The target was shikimate kinase from a Bacteroidales bacterium.

Target sequence: MHTTDRIFLVGFMGSGKTTAGRKLASRLGWSFIDLDELIERDNGMSVAKIFAERGEEWFRTVESNALREIGNNRNTVISTGGGTPCFFGNMEFMLKNGLTVYLKMTPEKLNRRLSRSTAGRPLLKNIGKKELPGYISALLNERELWYSRAEITIEIERGNISALLSLIKNRLG

Starting nanobody, numbered sequentially rather than by an antibody scheme: QVQLVETGGGLVQPGGSLRLSCTASGFSIRLSTMTWYRQAPGKQRELVAVITSIRFITNYTDSVRGRFTISRDNTKNMVYLQMNSLKPEDTAVYYCNVEFLDSWGQGTQVTVSS

Predicted complex (target, then binder):
């Protein structure tokens, strides 16, 4: 049994990782890091602008480095980006360095959540409501290969993390 | 600087075929989900096709399903749209795009008329 002092949250954009992560960290008395916010802070520009100016491969390299830099933090919950697990051995790194949690959500539920907000997501501005479910389904289908490797998979309703907290506590137990 | 340049458009009769190409510069498409859009005169731009970066999972808007095929060649840094059984309703300017980009190239005109 290994003592867990890092928790990595993975899942599609719109799955509520940041909200759930803040709540979980609070209930554990731990620190919270949003990986995308950390990258934005370190680079002085938004993720969307980084992608637009430098391209996705550059962003994924920066993301991988940032993930490894925080992998030494103790008692920390980390919310990762929707693509983080899929590149540069990042999922393997997270599996070796902490407890991994997939916040699973159906394409239909993701569509409802993403349809309500397009802030900071140029993709969603360009995809009509009728076309969005097909886009989500294709991308989620691909990313499931990495998300499903998480040690805990859970669907969270309305930010209620009580079941997740129980699973985490029982995992060590 | 990230750029996407569309080529291969032209005038074609109904029932004909065209192959559009999208050349990327300033970034590698290897890790990116790529898309084709179109915009007919007086209409909003609409998504036509998507292809994912790792398993090449595709999806299409219903009006082109079975007639259009999106593909990619990561070694050439290119994305393609094969358009078969073309109809007058397919007349539009066609654009490729990448998930994070909020700007558009010049596109390539496809005109289907008798």

All structures and binding outcomes here were computed predictions, not measurements.

## Mutant 1: positions 53 and 99

The binder bearing Ser53Pro and Glu99Leu was predicted to stick to the target better than the starting sequence. In CDR2, Ser53 had only grazed target Glu142, whereas proline rested against it. In CDR3, Glu99 had lain against target Leu123, while leucine settled on target Ile127 and Tyr135, greasy neighbours that plausibly suited it better than a charge. Binder Asp102 lost touch with target Pro122. Neither swap could be credited alone, and both entered the parent sequence.

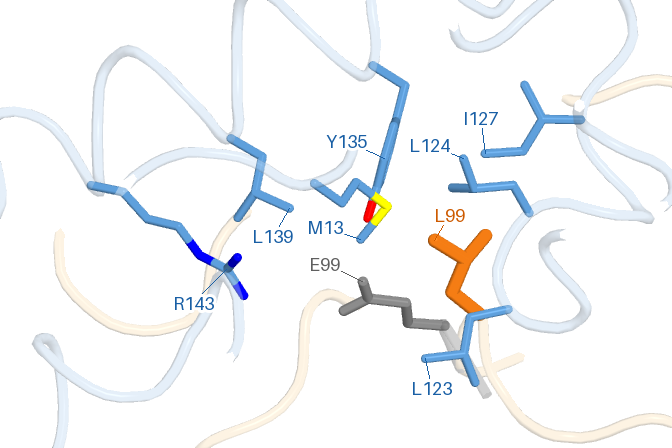
Glu99Leu near target Leu123, Ile127 and Tyr135, with the old side chain gray, the new one orange and target residues blue. Dashes in these pictures mark polar contacts in a single prediction; a bond that most other predictions lack is treated as absent in the text.

## Mutant 2: position 100

With Phe100Tyr, predicted binding went down sharply. In the parent sequence, this CDR3 ring had sat against target Phe51 and Leu123. Tyrosine added only a hydroxyl, yet the mutant could not be placed reliably on the target, and the contacts did not explain why. Phe100 stayed.

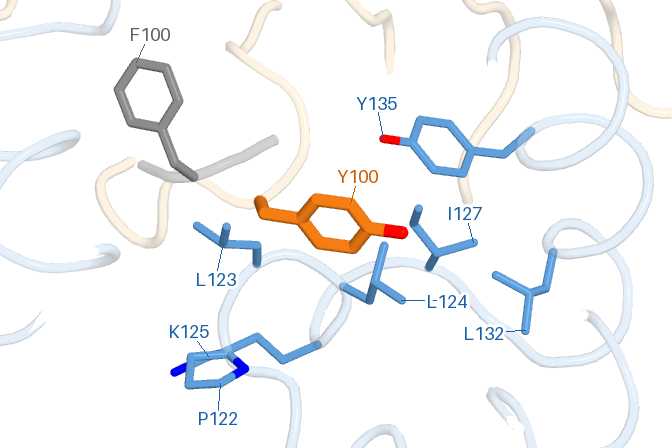
Phe100Tyr laid onto the parent's pose, near target Pro122, Leu123 and Lys125.

## Mutant 3: position 55

Following Arg55Gln, the modelled complex was more stable. Both residues hydrogen-bonded to target Glu142 through the CDR2 backbone. Glutamine gave up arginine's hydrogen bond to the backbone of target Asn141 but lay against Glu142, so the shorter side chain may have fitted more snugly. Elsewhere, binder Leu47 left target Ile127 and binder Leu101 left target Ala52. The swap joined the parent sequence.

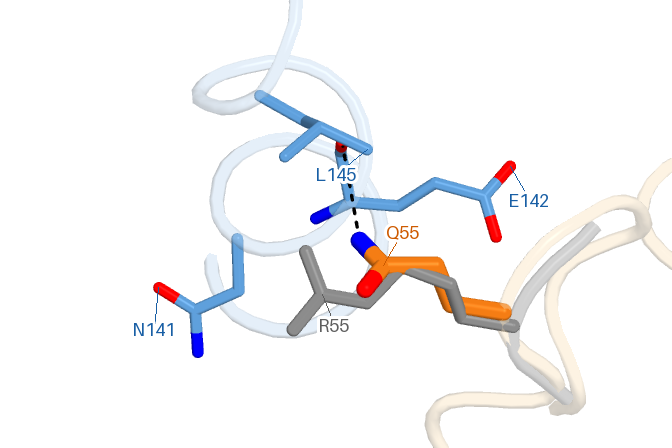
Arg55Gln beside target Asn141, Glu142 and Leu145.

## Mutant 4: positions 54 and 57

Against the target, the form with Ile54Leu and Ile57Gly was predicted to perform far worse than the parent sequence, and it had no dependable pose. In CDR2, Ile54 had nestled among target Phe87, Glu142 and Trp146, while Ile57 covered target Ala138, Asn141 and Glu142. Glycine removed that cover and probably loosened the loop, though the swaps could not be judged separately. The mutant was dropped.

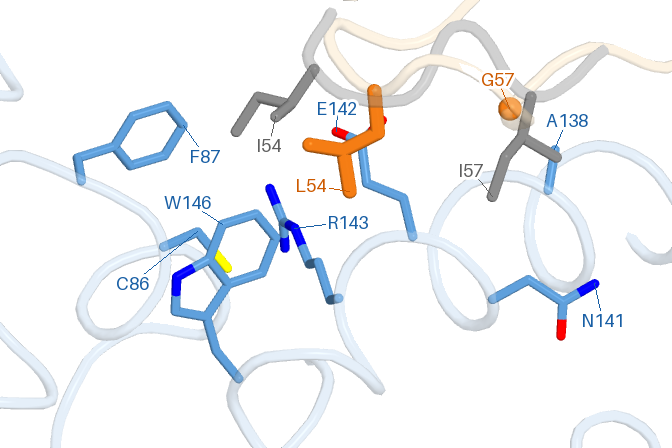
Ile54Leu and Ile57Gly laid onto the parent's pose, near target Phe87, Ala138, Asn141, Glu142 and Trp146.

## Mutant 5: positions 54 and 59

The Ile54Pro and Asn59Asp mutant's computed binding fell far short of the parent sequence's, with no trustworthy placement. Besides filling space beside target Phe87 and Trp146, binder Ile54 had made a backbone hydrogen bond to target Glu142, which proline, lacking an amide hydrogen, could not donate. Aspartate also put a charge where CDR2's Asn59 had touched target Gly134. Either could have hurt, and neither was kept.

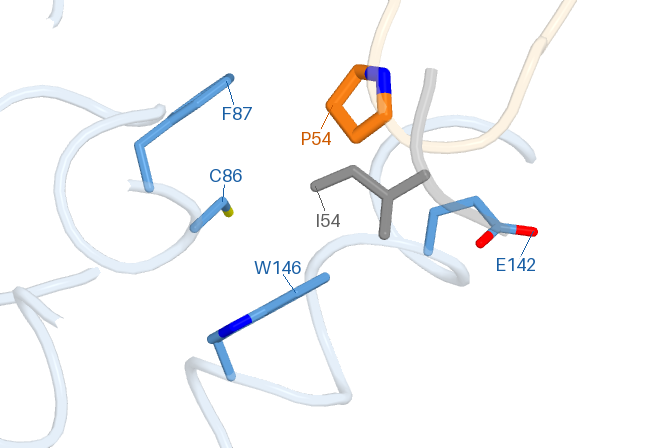
Ile54Pro among target Cys86, Phe87, Glu142 and Trp146.

## Mutant 6: positions 31 and 59

The binder bearing Leu31Val and Asn59Gln was expected to stick much less well than the parent sequence. In CDR1, Leu31 had reached target Glu57, Arg60, Phe87 and Phe88. Valine touched target Glu56 but lost Arg60 and Phe88, perhaps for lack of length. Gln59 still met target Gly134.

Binder Tyr37 and Val50 came away from target Asn126 and Tyr135, respectively, and the easing of a possible repulsion between binder Glu46 and target Glu131 did not compensate. Blame could not be divided, and both swaps were discarded.

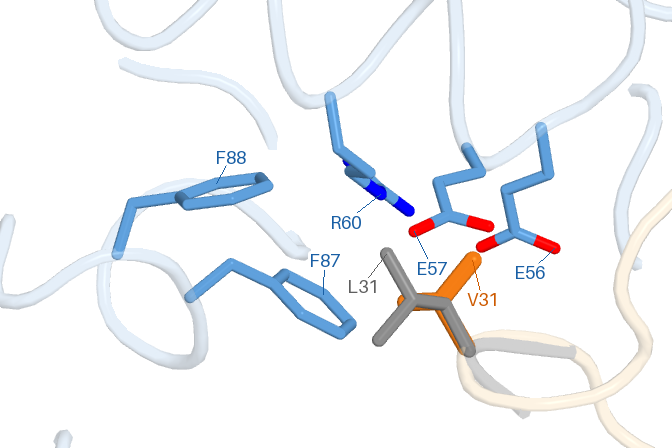
Leu31Val near target Glu56, Glu57, Arg60, Phe87 and Phe88.

## Mutant 7: position 59

With Asn59Asp alone, modelled binding dropped steeply. Aspartate rested on target Gly134 just as asparagine had, so the contacts offered no explanation, although a negative charge may have been unwelcome on this glutamate-rich face. This swap could by itself have accounted for mutant 5. Asn59 was retained.

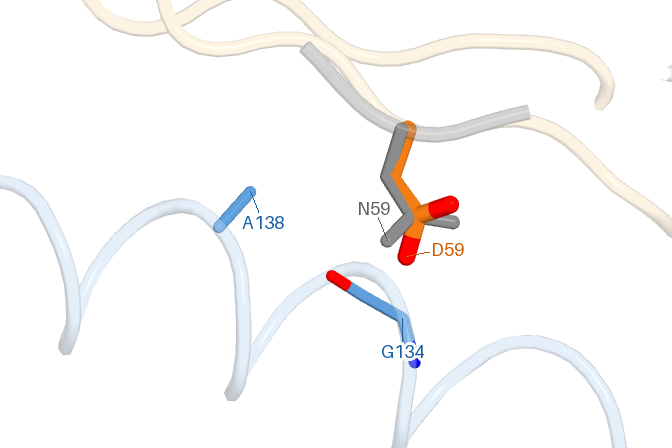
Asn59Asp beside target Gly134 and Ala138.

## Mutant 8: position 30

Following Arg30Val, the complex was predicted to be far less stable, and its arrangement became uncertain. Arg30 in CDR1 had formed a salt bridge with target Glu57. Valine had neither the charge nor the reach for that pairing, which likely explained the loss. The parent sequence kept arginine.

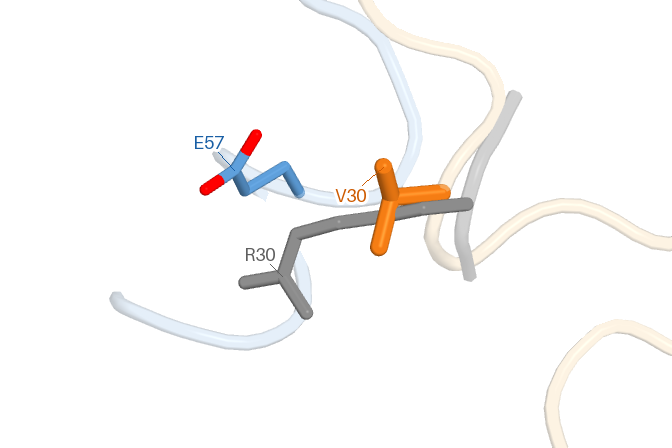
Arg30Val next to target Glu57.

## Mutant 9: position 52

The Thr52Arg form performed far worse than the parent sequence in the prediction, with no credible docking position. Thr52 in CDR2 had fitted against target Ala138, Leu139 and Glu142 and hydrogen-bonded to that glutamate. Despite its complementary charge, arginine was probably too bulky for the space. It was not adopted.

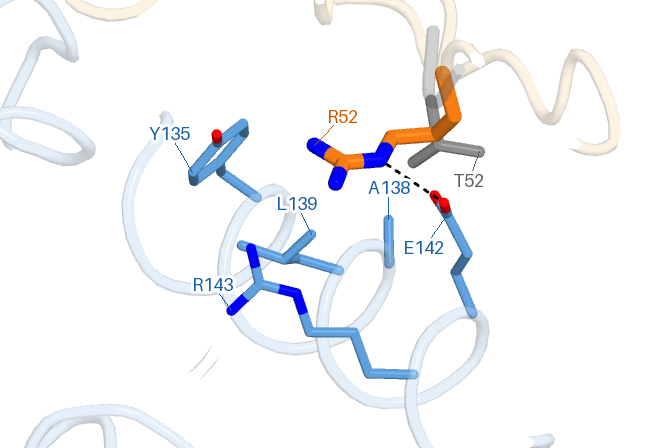
Thr52Arg near target Tyr135, Ala138, Leu139 and Glu142.

## Mutant 10: positions 28 and 30

The Ser28Pro and Arg30Asn mutant's predicted binding lagged far behind the parent sequence's, and its pose was unreliable. Binder Ser28 had only brushed target Glu57, whereas Arg30 had paired with its charge. Neutral asparagine could not replace that salt bridge, though proline might also have distorted CDR1. Both were set aside.

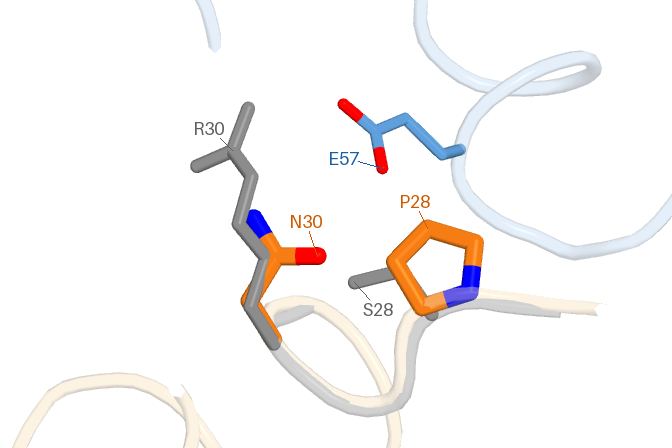
Ser28Pro and Arg30Asn laid onto the parent's pose, near target Glu57.

## Mutant 11: position 100

The binder bearing Phe100Val was predicted to hold the target far more weakly than the parent sequence. Phe100 had by then been lying against target Phe51 and Gly55. Valine kept Phe51 but traded Gly55 for target Leu123, and binder Asn59 gained a hydrogen bond to the backbone of target Gly134. The small branched side chain seemed a poor substitute for a broad ring, and it was not kept.

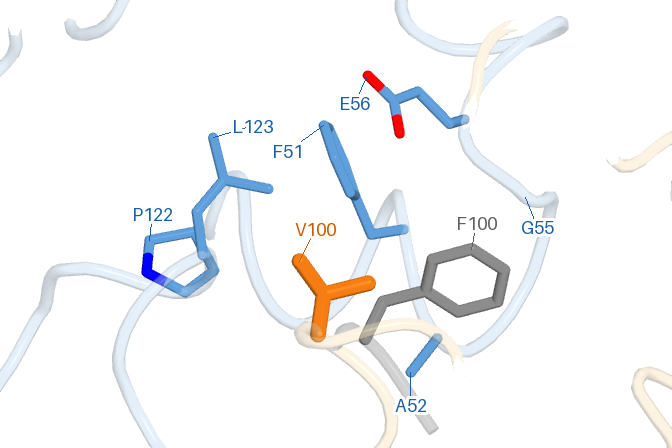
Phe100Val near target Phe51, Gly55 and Leu123.

## Mutant 12: positions 31 and 33

With Leu31Glu and Thr33Ser, expected binding fell heavily and no convincing pose emerged. Glutamate put a negative charge where binder Leu31 had met target Glu57, Phe87 and Phe88, a likely mismatch with both the acid and the rings. Serine trimmed CDR1's Thr33, which had scarcely reached target Tyr135 and Leu139. The effects could not be separated, and the parent sequence stood.

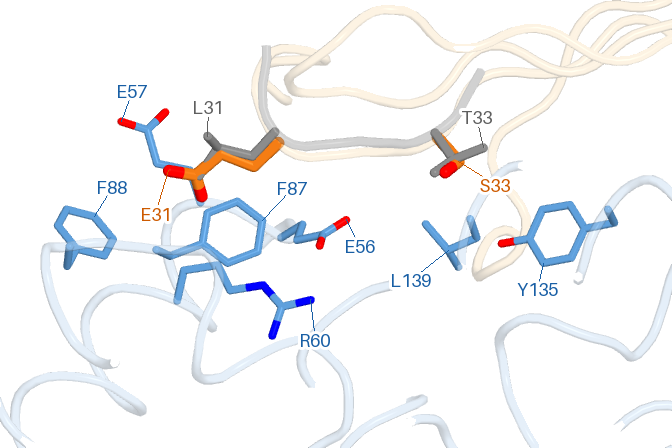
Leu31Glu and Thr33Ser near target Glu57, Phe87, Phe88, Tyr135 and Leu139.

## Mutant 13: position 100

Following Phe100Tyr, now on the current parent sequence, the computed complex was more stable. Tyrosine kept phenylalanine's contacts with target Phe51 and Gly55, added target Glu56 and Pro122, and hydrogen-bonded to the Glu56 backbone. Binder Leu99 also gained a backbone hydrogen bond to target Asn126.

The new bonds plausibly helped, and the swap was carried forward. Yet mutant 2 had differed only in having arginine at binder position 55, so the benefit appeared to depend on context, for reasons the contacts did not reveal.

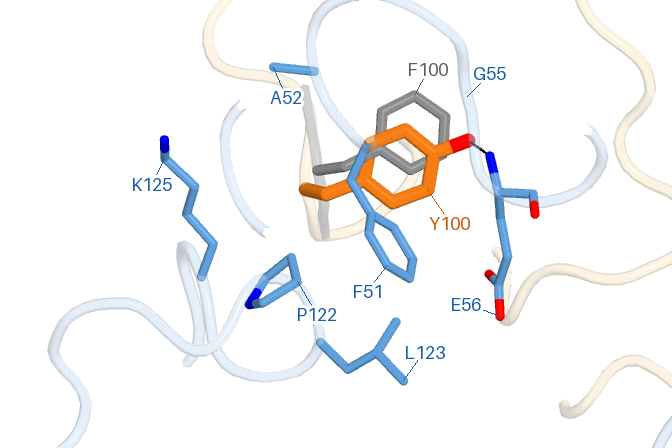
Phe100Tyr among target Phe51, Gly55, Glu56 and Pro122.

## Mutant 14: position 31

The Leu31Pro form was predicted to do far worse against the target than the parent sequence, and it could not be positioned with confidence. Proline probably lacked leucine's reach toward target Arg60, Phe87 and Phe88, and may have bent CDR1 as well. Leu31 remained.

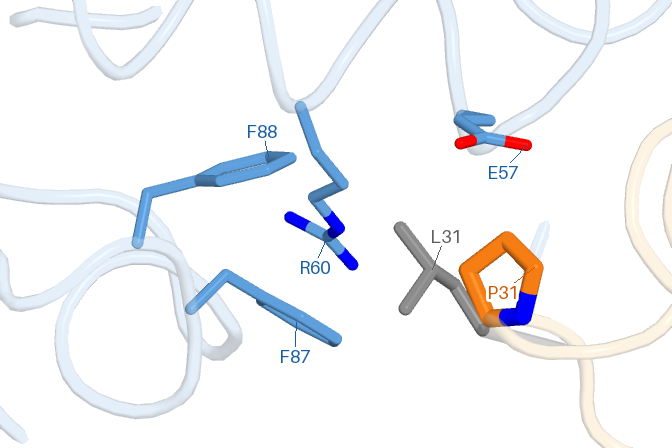
Leu31Pro laid onto the parent's pose, near target Glu57, Arg60, Phe87 and Phe88.

## Mutant 15: positions 57 and 100

The Ile57Val and Tyr100Gly mutant's modelled binding was far below the parent sequence's, with no settled pose. Valine shortened the CDR2 side chain lying on target Ala138, Asn141 and Glu142. Glycine removed the whole CDR3 ring that had spanned target Phe51, Gly55, Glu56 and Pro122. The missing ring seemed the likelier cause, though this was not isolated. Neither swap was retained.

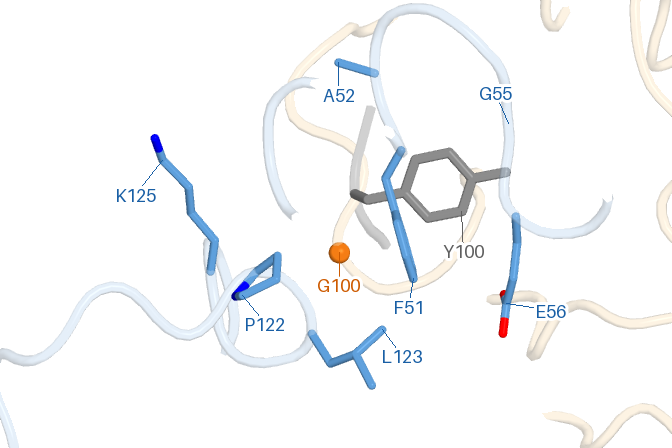
Tyr100Gly near target Phe51, Gly55, Glu56 and Pro122.

## Mutant 16: positions 33 and 54

The binder bearing Thr33Val and Ile54Leu was predicted to stick better than the parent sequence. Valine, shaped like threonine but nonpolar, leaned on target Tyr135, which threonine had only skimmed. Leucine preserved isoleucine's contacts with target Glu142 and Trp146, including the backbone hydrogen bond to Glu142, and also reached target Cys86 and Phe87.

Fuller hydrophobic packing probably helped, though neither swap was tested alone. Leucine's acceptance here pointed toward Ile57Gly as the trouble in mutant 4. Both swaps entered the parent sequence.

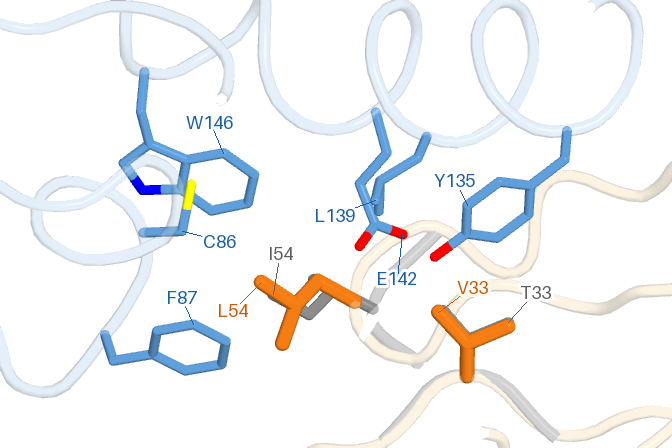
Thr33Val and Ile54Leu near target Cys86, Phe87, Tyr135, Glu142 and Trp146.

## Mutant 17: position 30

With Arg30Gln, predicted binding went down greatly. The salt bridge to target Glu57 vanished, and glutamine found no lasting partner. Binder Leu31 also lost target Phe88, binder Ser32 lost its hydrogen bond to target Glu56, and binder Thr52 lost target Ala138. This suggested that arginine's charge helped seat the surrounding interface. The swap was discarded.

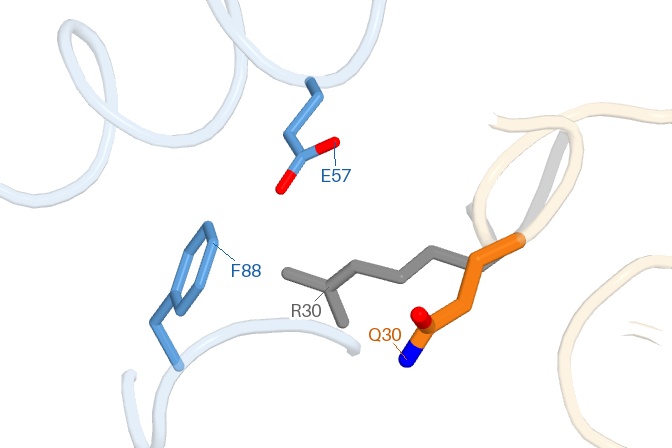
Arg30Gln near target Glu57 and Phe88.

## The resulting design

Mutant 16 was the best overall, carrying Thr33Val, Ser53Pro, Ile54Leu, Arg55Gln, Glu99Leu and Phe100Tyr. It was predicted to bind far better than the starting nanobody, with a confidently modelled interface.

Final sequence: QVQLVETGGGLVQPGGSLRLSCTASGFSIRLSVMTWYRQAPGKQRELVAVITPLQFITNYTDSVRGRFTISRDNTKNMVYLQMNSLKPEDTAVYYCNVLYLDSWGQGTQVTVSS

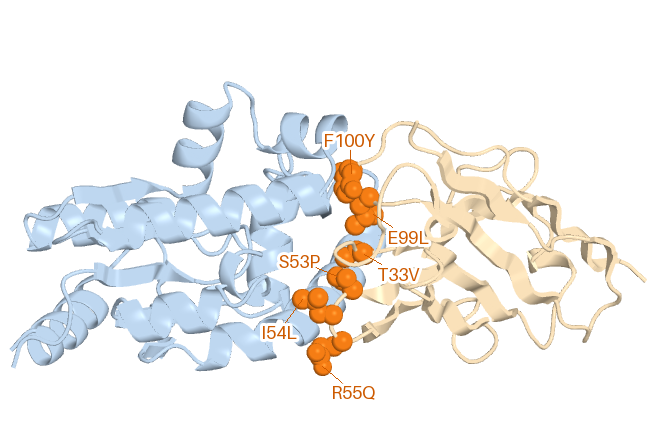
The whole final complex, with the target pale blue, the binder pale orange and side chains that differ from the start as orange spheres.

## What the target wanted

In CDR1, the predictions favored a long, positively charged side chain at binder position 30, facing target Glu57, and leucine at 31, against target Phe87 and Phe88. In CDR2, they favored a small hydrogen-bonding threonine at 52, an aliphatic residue at 54 with its backbone free to bond to target Glu142, glutamine over arginine at 55, isoleucine at 57 and neutral asparagine at 59.

Nonpolar residues at binder positions 33 and 99 appeared to suit target Tyr135, although each arrived with a partner swap, as did Pro53. Position 100 called for an aromatic ring against target Phe51, with tyrosine preferred only once Gln55 was present in the binder.

The predictions disfavored removing the binder's charge at 30, placing proline at 31, crowding 52, making 59 acidic or shrinking 100. Valine or glutamate at 31, proline at 54 and smaller residues at 57 also looked risky, though these were seen only in paired swaps.